# Antibody variants against a phage coil-containing protein

The target is a coil-containing protein from an unclassified member of the Caudoviricetes, the tailed phages. The sequence shown may be one domain of it.

Target sequence: MSKRLIVTPKENGWYYILDTEHNQRVGVQKNGILKGKRFKSIAGAQTFIEKMEYVMLMQNIEERKGEL

The binder is an antibody Fv with a heavy chain (HC) and a light chain (LC), each numbered sequentially. Binder residues carry their chain label, and unlabelled residues belong to the target.

Starting design: VH: QVQLVQSGAEVKKPGSSVKVSCKASGGSFDNYAFNWVRQAPGQGLEWMGGIIRIYGYTNYAQKFQGRVTITADKSTSTAYMELSSLRSEDTAVYYCARNGWDPKLDQLTDFVWGQGTTVTVSS VL: QSVLTQPPSASGTPGQRVTISCSGSSSNIDIDDFNWYQQLPGTAPKLLIYDNNKRLSGVPDRFSGSKSGTSASLAISGLQSEDEADYYCAASESGSDDSVFGGGIKLTVL

Predicted structure:
Amino acid sequence: MSKRLIVTPKENGWYYILDTEHNQRVGVQKNGILKGKRFKSIAGAQTFIEKMEYVMLMQNIEERKGEL
Amino acid sequence: QVQLVQSGAEVKKPGSSVKVSCKASGGSFDNYAFNWVRQAPGQGLEWMGGIIRIYGYTNYAQKFQGRVTITADKSTSTAYMELSSLRSEDTAVYYCARNGWDPKLDQLTDFVWGQGTTVTVSS
Amino acid sequence: QSVLTQPPSASGTPGQRVTISCSGSSSNIDIDDFNWYQQLPGTAPKLLIYDNNKRLSGVPDRFSGSKSGTSASLAISGLQSEDEADYYCAASESGSDDSVFGGGIKLTVL
């Protein structure tokens, strides 16, 4: 499967996550609001992608169970 | 002009579960997240958790981890909060809130609240 | 125990500038990303300020927020009678995405 979430090239000292399906940066929930997320390292950004991909996979499984 | 409409009041016994719905009218695909905040009678606000709709990405307050499940149904524009193992101290008004985020401007586009759902837990 | 402390009440008269405070309680844990909410009696809360000092669209510019260390302030200039409400701060600790509310402060306009 093609990678939906990728780490962008460094911009002004920061890395971002791009959602290639919607061609936009990924935000996060922090302090009760959706807002931007930036990373100091590729490794940190990739770790967060893996966390997001896991959550997205689990959500799809739960949706399939509800469809029975 | 986004509006959030929550499901009606509920009366529950200790040990049971409640599932509150929050339906958004309007809005697009864009980056939206739902958050749930409750308020016990005469008390302050308490954040429970949230979900980023398009990713199904959830996060929960540590106090509620293991008892709360937040989901979103993209086909009905509805978010849900389910709280299990109810206790009398879970008696509160439960609010949903939704905000959008513009990734180009890195700023909020809106922030709207539902009308609240009263949940009463009593034997 | 609450991480954020707010005084229980404040007051002012129409036209005055009032400042409402919100203090972090731990010197070993950084606090950031302060939000400010207004709640009129019997209504849902309303976001005024996010990310310490960013005003939500549609919020009058007489509301302003600031942060100093682990503490934050909401300033209301040109106080009006409709500003009488409960005001909550909320923040997260560095390294956490969780939101923690202060206890709230009742602002009375005399």

The site centres on the strands and loops from Q24 to K37, beside a helical surface that includes M52, V55 and M56. Initially, the HC covers V28, Q29 and L34 and reaches the helix, while the LC surrounds N31 and pairs aspartates with K30 and K35. All structures and binding outcomes here are computed, not measured.

## 1. HC N99L

HC N99L, in CDR-H3, is predicted to be very harmful. The asparagine lies against I33 and L34 and hydrogen-bonds to the L34 backbone. Leucine is similar in size but cannot make that side-chain bond, a plausible cause of the loss. The variant cannot be placed reliably on the target, so its contacts are unknown.

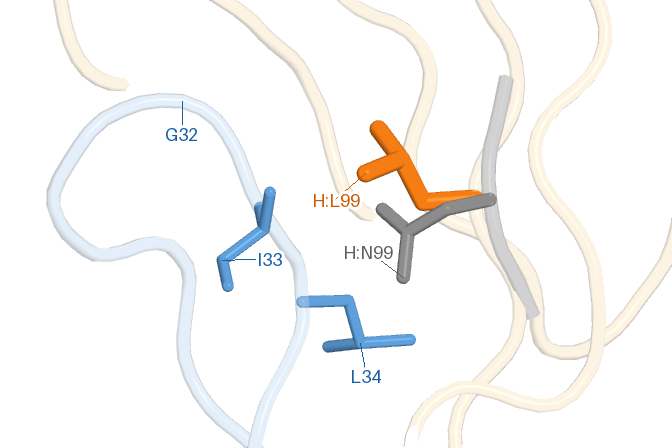
HC N99L laid onto the earlier design's pose, with the old side chain gray, the new one orange and target G32, I33 and L34 blue. Throughout, dashed lines are the polar contacts of just the one model drawn; some don't hold up in repeat predictions, and the text doesn't count them.

## 2. LC S99H

The CDR-L3 replacement LC S99H is predicted to be harmful. Serine fits against N31 and hydrogen-bonds to it, whereas the histidine variant has no dependable modelled arrangement. The ring may be too large for the space beside this target loop.

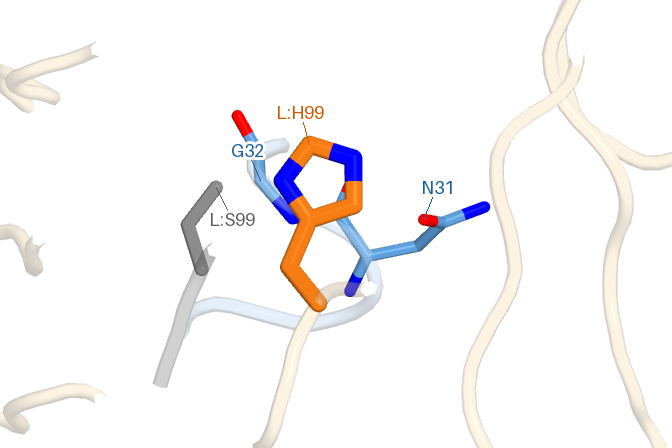
LC S99H beside target N31 and G32.

## 3. HC I52V

HC I52V, which removes one carbon from a CDR-H2 side chain, is predicted to be helpful and is carried forward. Valine touches V28, Q29 and L34 just as isoleucine does. Elsewhere, HC Y57 gains contact with V28, salt bridges join HC K74 to E63 and LC D97 to K37, and HC Y55 loses R4. The smaller side chain may let neighbouring loops settle more favourably.

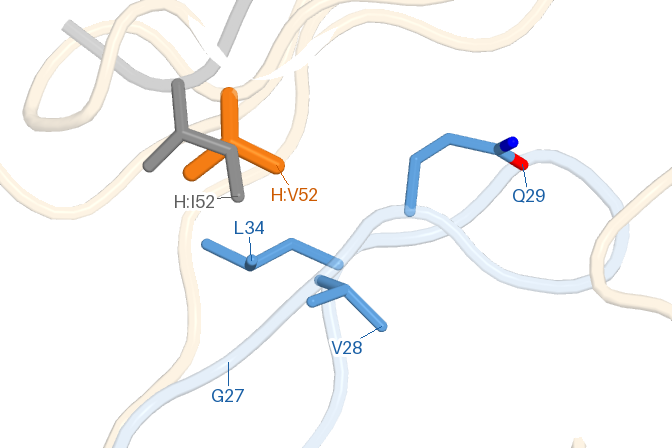
HC I52V with target G27, V28, Q29 and L34.

## 4. LC D33S and LC D97T

Together, LC D33S in CDR-L1 and LC D97T in CDR-L3 are predicted to be harmful relative to the best design so far. Both positions keep their backbone hydrogen bonds with N31, but the first loses its salt bridge to K35, and the second those to K30 and K37. Removing two negative charges beside these lysines is a likely cause, although this variant cannot separate their effects.

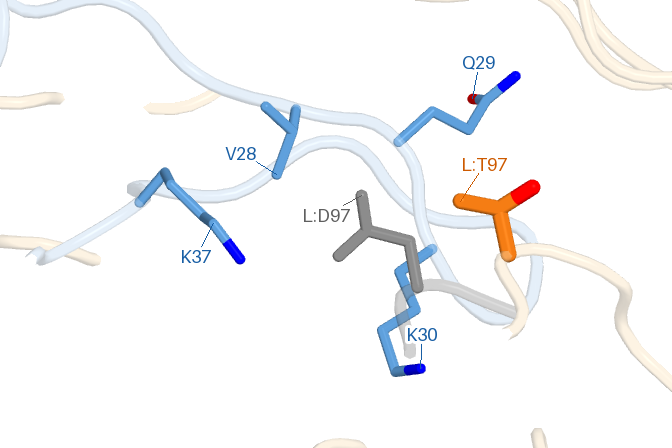
LC D97T with target V28, Q29, K30 and K37.

## 5. LC D33S and LC A90L

Pairing LC D33S with LC A90L in CDR-L3 is predicted to be harmful. Serine trades the K35 salt bridge for another hydrogen bond to N31. Leucine rests against N31 but lacks the backbone bond that alanine makes, and neighbouring LC A91 loses its own. New bonds from LC S92 to N31 apparently do not compensate, and neither replacement can be blamed alone.

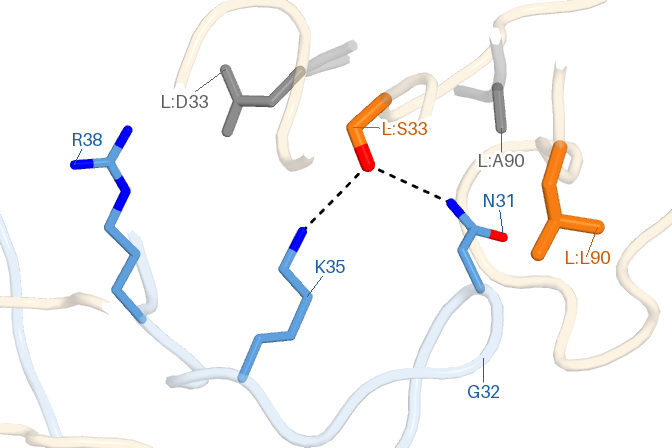
LC D33S and LC A90L with target N31, G32, K35 and R38.

## 6. HC D30N

In CDR-H1, HC D30N is predicted to be harmless, leaving the outcome about the same, and is not adopted at this step. Neither residue makes a lasting target contact, which suggests that this charge matters little.

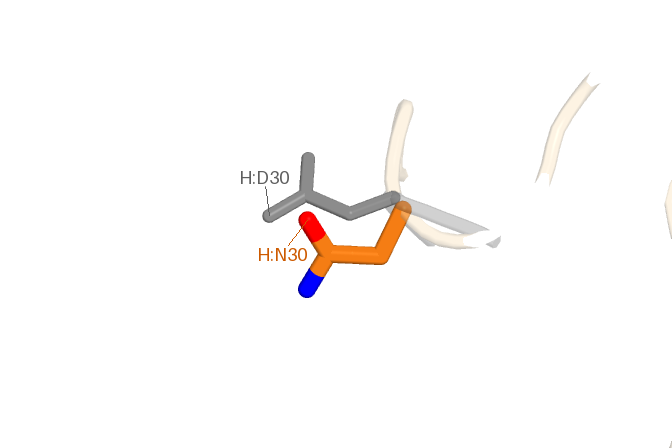
HC D30N, with no target residue near enough to draw.

## 7. HC I54S

The variant with HC I54S, in CDR-H2, is predicted to be harmful. Isoleucine leans on H22, while the smaller, polar serine holds no consistent contact. Nearby, HC Y55 loses its packing against D19 and HC Y57 loses K51. The isoleucine may therefore both cover H22 and help position its loop.

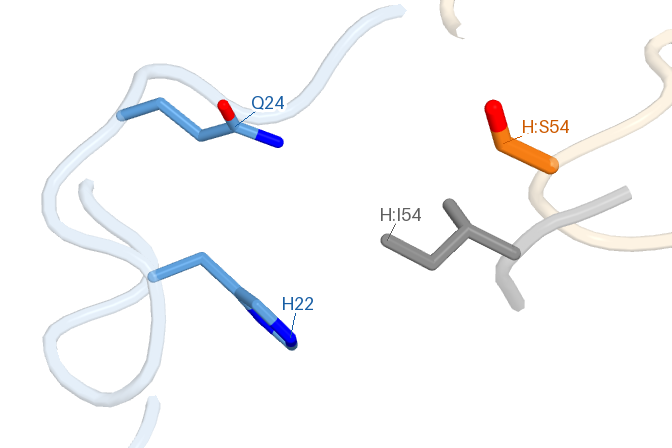
HC I54S near target H22 and Q24.

## 8. LC D97T

On its own, LC D97T is predicted to be harmful. Threonine preserves the backbone bond with N31 but gives up the packing against K30 and the salt bridges to K30 and K37. The aspartate's charge appears to matter even with LC D33 intact.

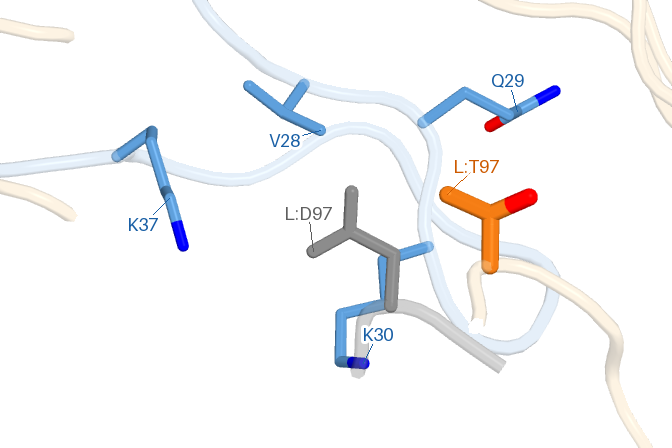
LC D97T beside target V28, Q29, K30 and K37.

## 9. HC D30N and HC Y32S

The CDR-H1 pair HC D30N and HC Y32S is predicted to be helpful, and both join HC I52V in the best design so far. Before and after, HC position 30 has no stable contact and HC position 32 only grazes L34, so direct contacts do not explain the gain.

In CDR-H3, HC N99 gains hydrogen bonds to Q29 and the G32 backbone while losing I33, and HC D106 forms a salt bridge with R25. Removing the tyrosine ring may let this loop shift. The neutral result of variant 6 points toward HC Y32S, but that replacement is not tested alone.

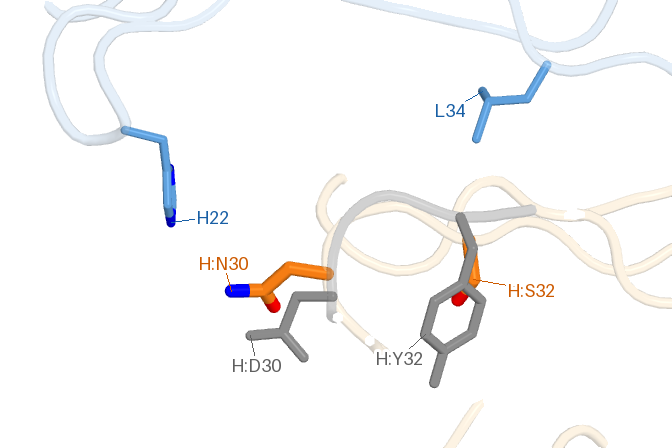
HC Y32S and HC D30N with target H22 and L34.

## 10. HC Y57T

HC Y57T, in CDR-H2, is predicted to be harmful against the updated design. Tyrosine spans V28 on the strand and F48, K51 and M52 on the helix, and hydrogen-bonds to K51. Threonine touches only M52 and V55, and is probably too short to bridge the two surfaces.

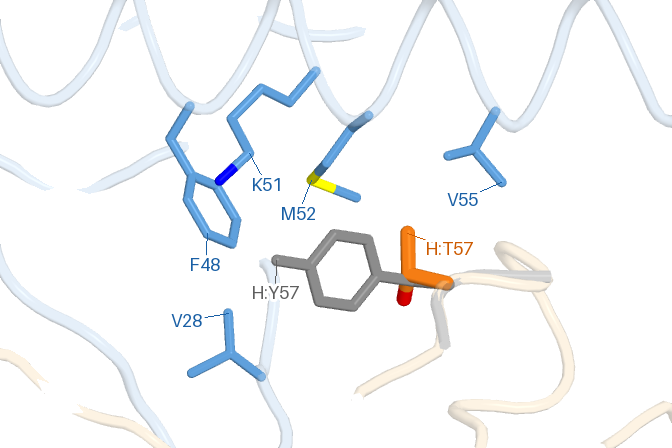
HC Y57T with target V28, F48, K51, M52 and V55.

## 11. HC Y57T and HC N99L

Combining HC Y57T with HC N99L is predicted to be harmful. Threonine reaches only V55 in place of the tyrosine's broad patch. Leucine lies against I33 and L34 but lacks the asparagine's hydrogen bonds to Q29 and the backbones of G32 and L34. Either loss could contribute.

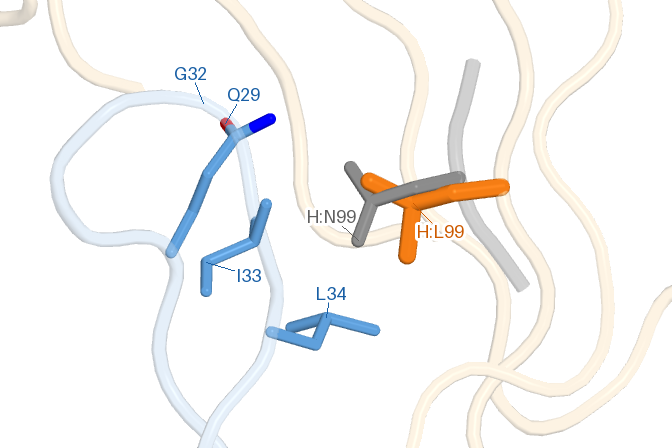
HC N99L with target Q29, G32, I33 and L34.

## 12. HC F29L and LC D97T

HC F29L in CDR-H1, together with LC D97T, is predicted to be harmful. Neither residue at HC position 29 engages the target consistently, while the threonine forfeits the K37 salt bridge. This agrees with variant 8 and leaves the effect of HC F29L unresolved.

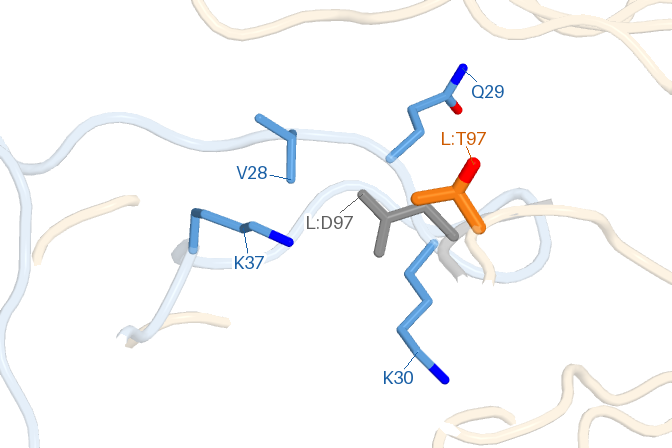
LC D97T near target V28, Q29, K30 and K37.

## 13. HC N99L and LC D97T

The combination of HC N99L and LC D97T is predicted to be harmful. Leucine again offers nonpolar contact with I33 and L34 in place of hydrogen bonds, and threonine loses the pairing with K37. HC W101 picks up a bond to the L34 backbone, seemingly too little to offset the combined changes.

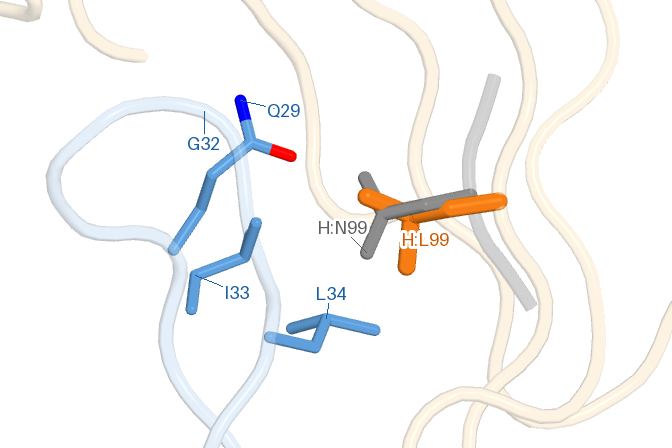
HC N99L beside target Q29, G32, I33 and L34.

## 14. LC D97T

Tested alone in the design carrying the CDR-H1 replacements, LC D97T is again predicted to be harmful. Threonine touches K30 and keeps the backbone bond with N31, but the K37 salt bridge disappears. Simply touching one lysine seems a poor substitute for pairing charges with another.

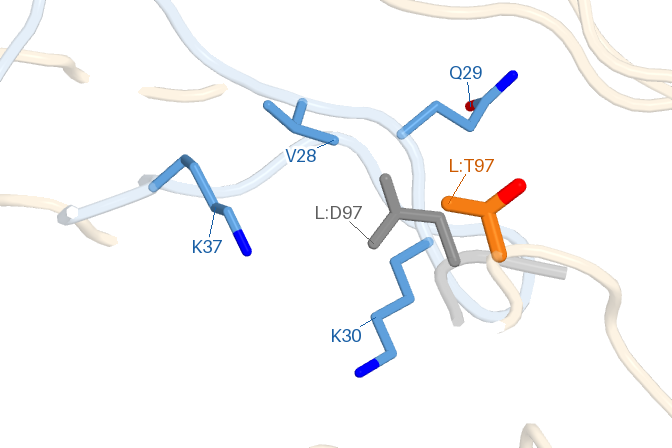
LC D97T and target residues V28, Q29, K30 and K37.

## 15. HC L108W

Enlarging a CDR-H3 side chain through HC L108W is predicted to be very harmful. Leucine touches only I33, whereas tryptophan also reaches L34 and K35 and hydrogen-bonds to the L34 backbone. However, the bonds from HC N99 to Q29 and from HC D106 to the G36 backbone are lost. The large ring may gain its own contacts at the expense of the loop's overall fit.

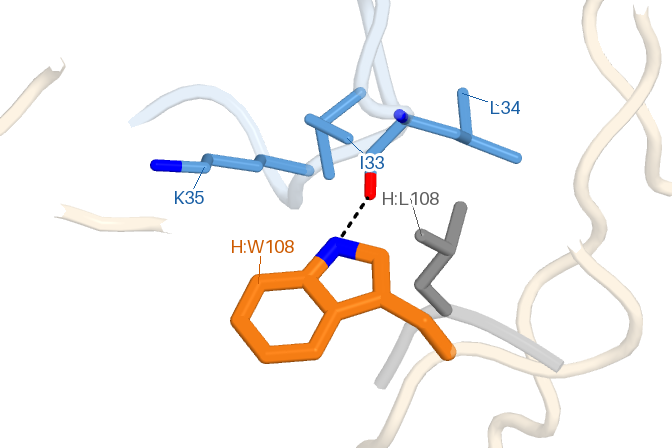
HC L108W with target I33, L34 and K35.

## 16. HC F34Y

HC F34Y, in CDR-H1, is predicted to be harmless but brings no clear gain and is not kept. Phenylalanine bonds to Q29 through its backbone, while tyrosine only brushes that residue. HC N99 loses its bonds to Q29 and G32, and HC G50 gains a backbone bond to Q29. With added packing elsewhere, these shifts may roughly cancel.

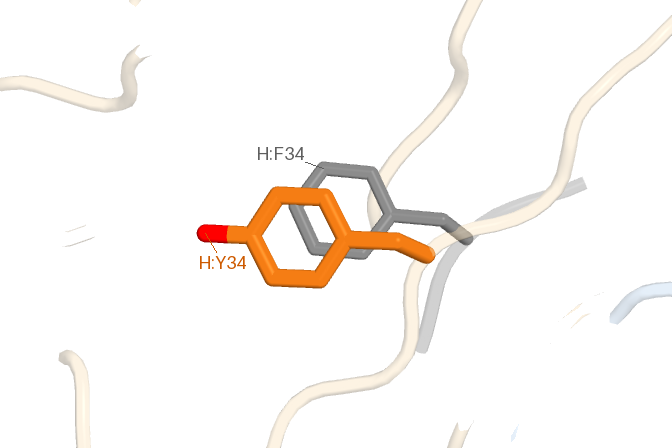
HC F34Y, with no target residue close enough to show.

## 17. LC D97A

The replacement LC D97A is predicted to be harmful. Like threonine, alanine retains the backbone bond with N31 and loses the K37 salt bridge. Two differently shaped neutral residues both fall short, which points to the missing charge as the cause.

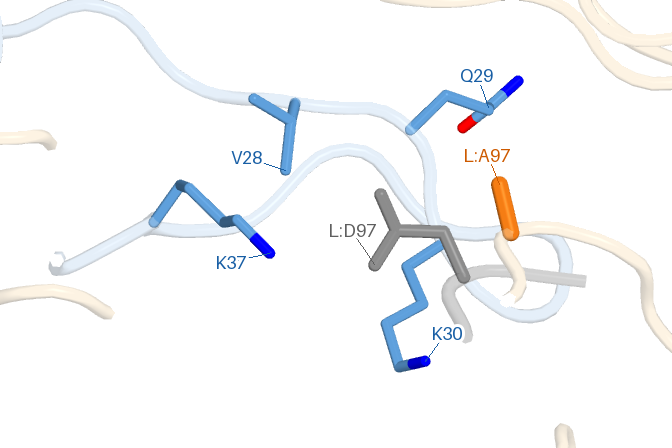
LC D97A with target V28, Q29, K30 and K37.

## Final design and target preferences

The best design overall is variant 9, carrying HC D30N, HC Y32S and HC I52V. It is predicted to be far better than the starting design, and its interface is modelled with moderate confidence.

Final design: VH: QVQLVQSGAEVKKPGSSVKVSCKASGGSFNNSAFNWVRQAPGQGLEWMGGIVRIYGYTNYAQKFQGRVTITADKSTSTAYMELSSLRSEDTAVYYCARNGWDPKLDQLTDFVWGQGTTVTVSS VL: QSVLTQPPSASGTPGQRVTISCSGSSSNIDIDDFNWYQQLPGTAPKLLIYDNNKRLSGVPDRFSGSKSGTSASLAISGLQSEDEADYYCAASESGSDDSVFGGGIKLTVL

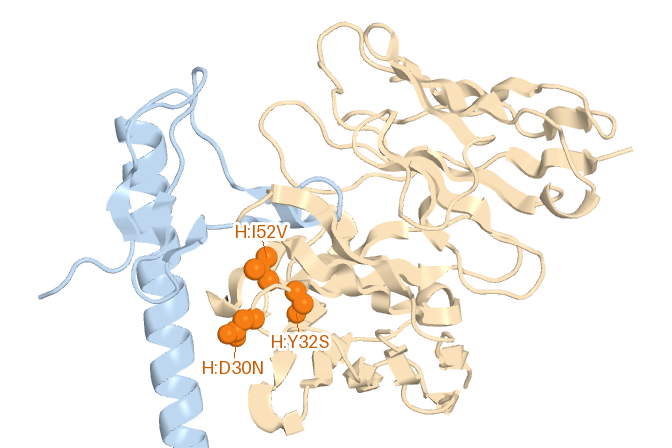
The whole final complex, with the target pale blue, the binder pale orange and side chains that differ from the start as orange spheres.

The predictions favor a binder that meets the Q29 to L34 segment with compact hydrogen-bonding side chains, particularly HC N99 and LC S99, and the nearby lysines with acidic ones. The evidence for charge is strongest at LC D97, opposite K37. LC D33 and LC D51 pair with K30 and K35 in the final model, but neither is tested alone. HC Y55 and HC W101 also make broad contacts, though neither is varied.

In CDR-H2, the preferred side chains are a small hydrophobic valine at HC 52 against V28 and L34, a nonpolar isoleucine at HC 54 against H22, and a tyrosine at HC 57 that links strand to helix. In CDR-H1, a small serine at HC 32 is favored in combination with HC N30. The changes to avoid are neutralising LC D97, making HC N99 nonpolar, swapping HC I54 or HC Y57 for a small polar residue, and placing bulky rings at LC S99 or HC L108.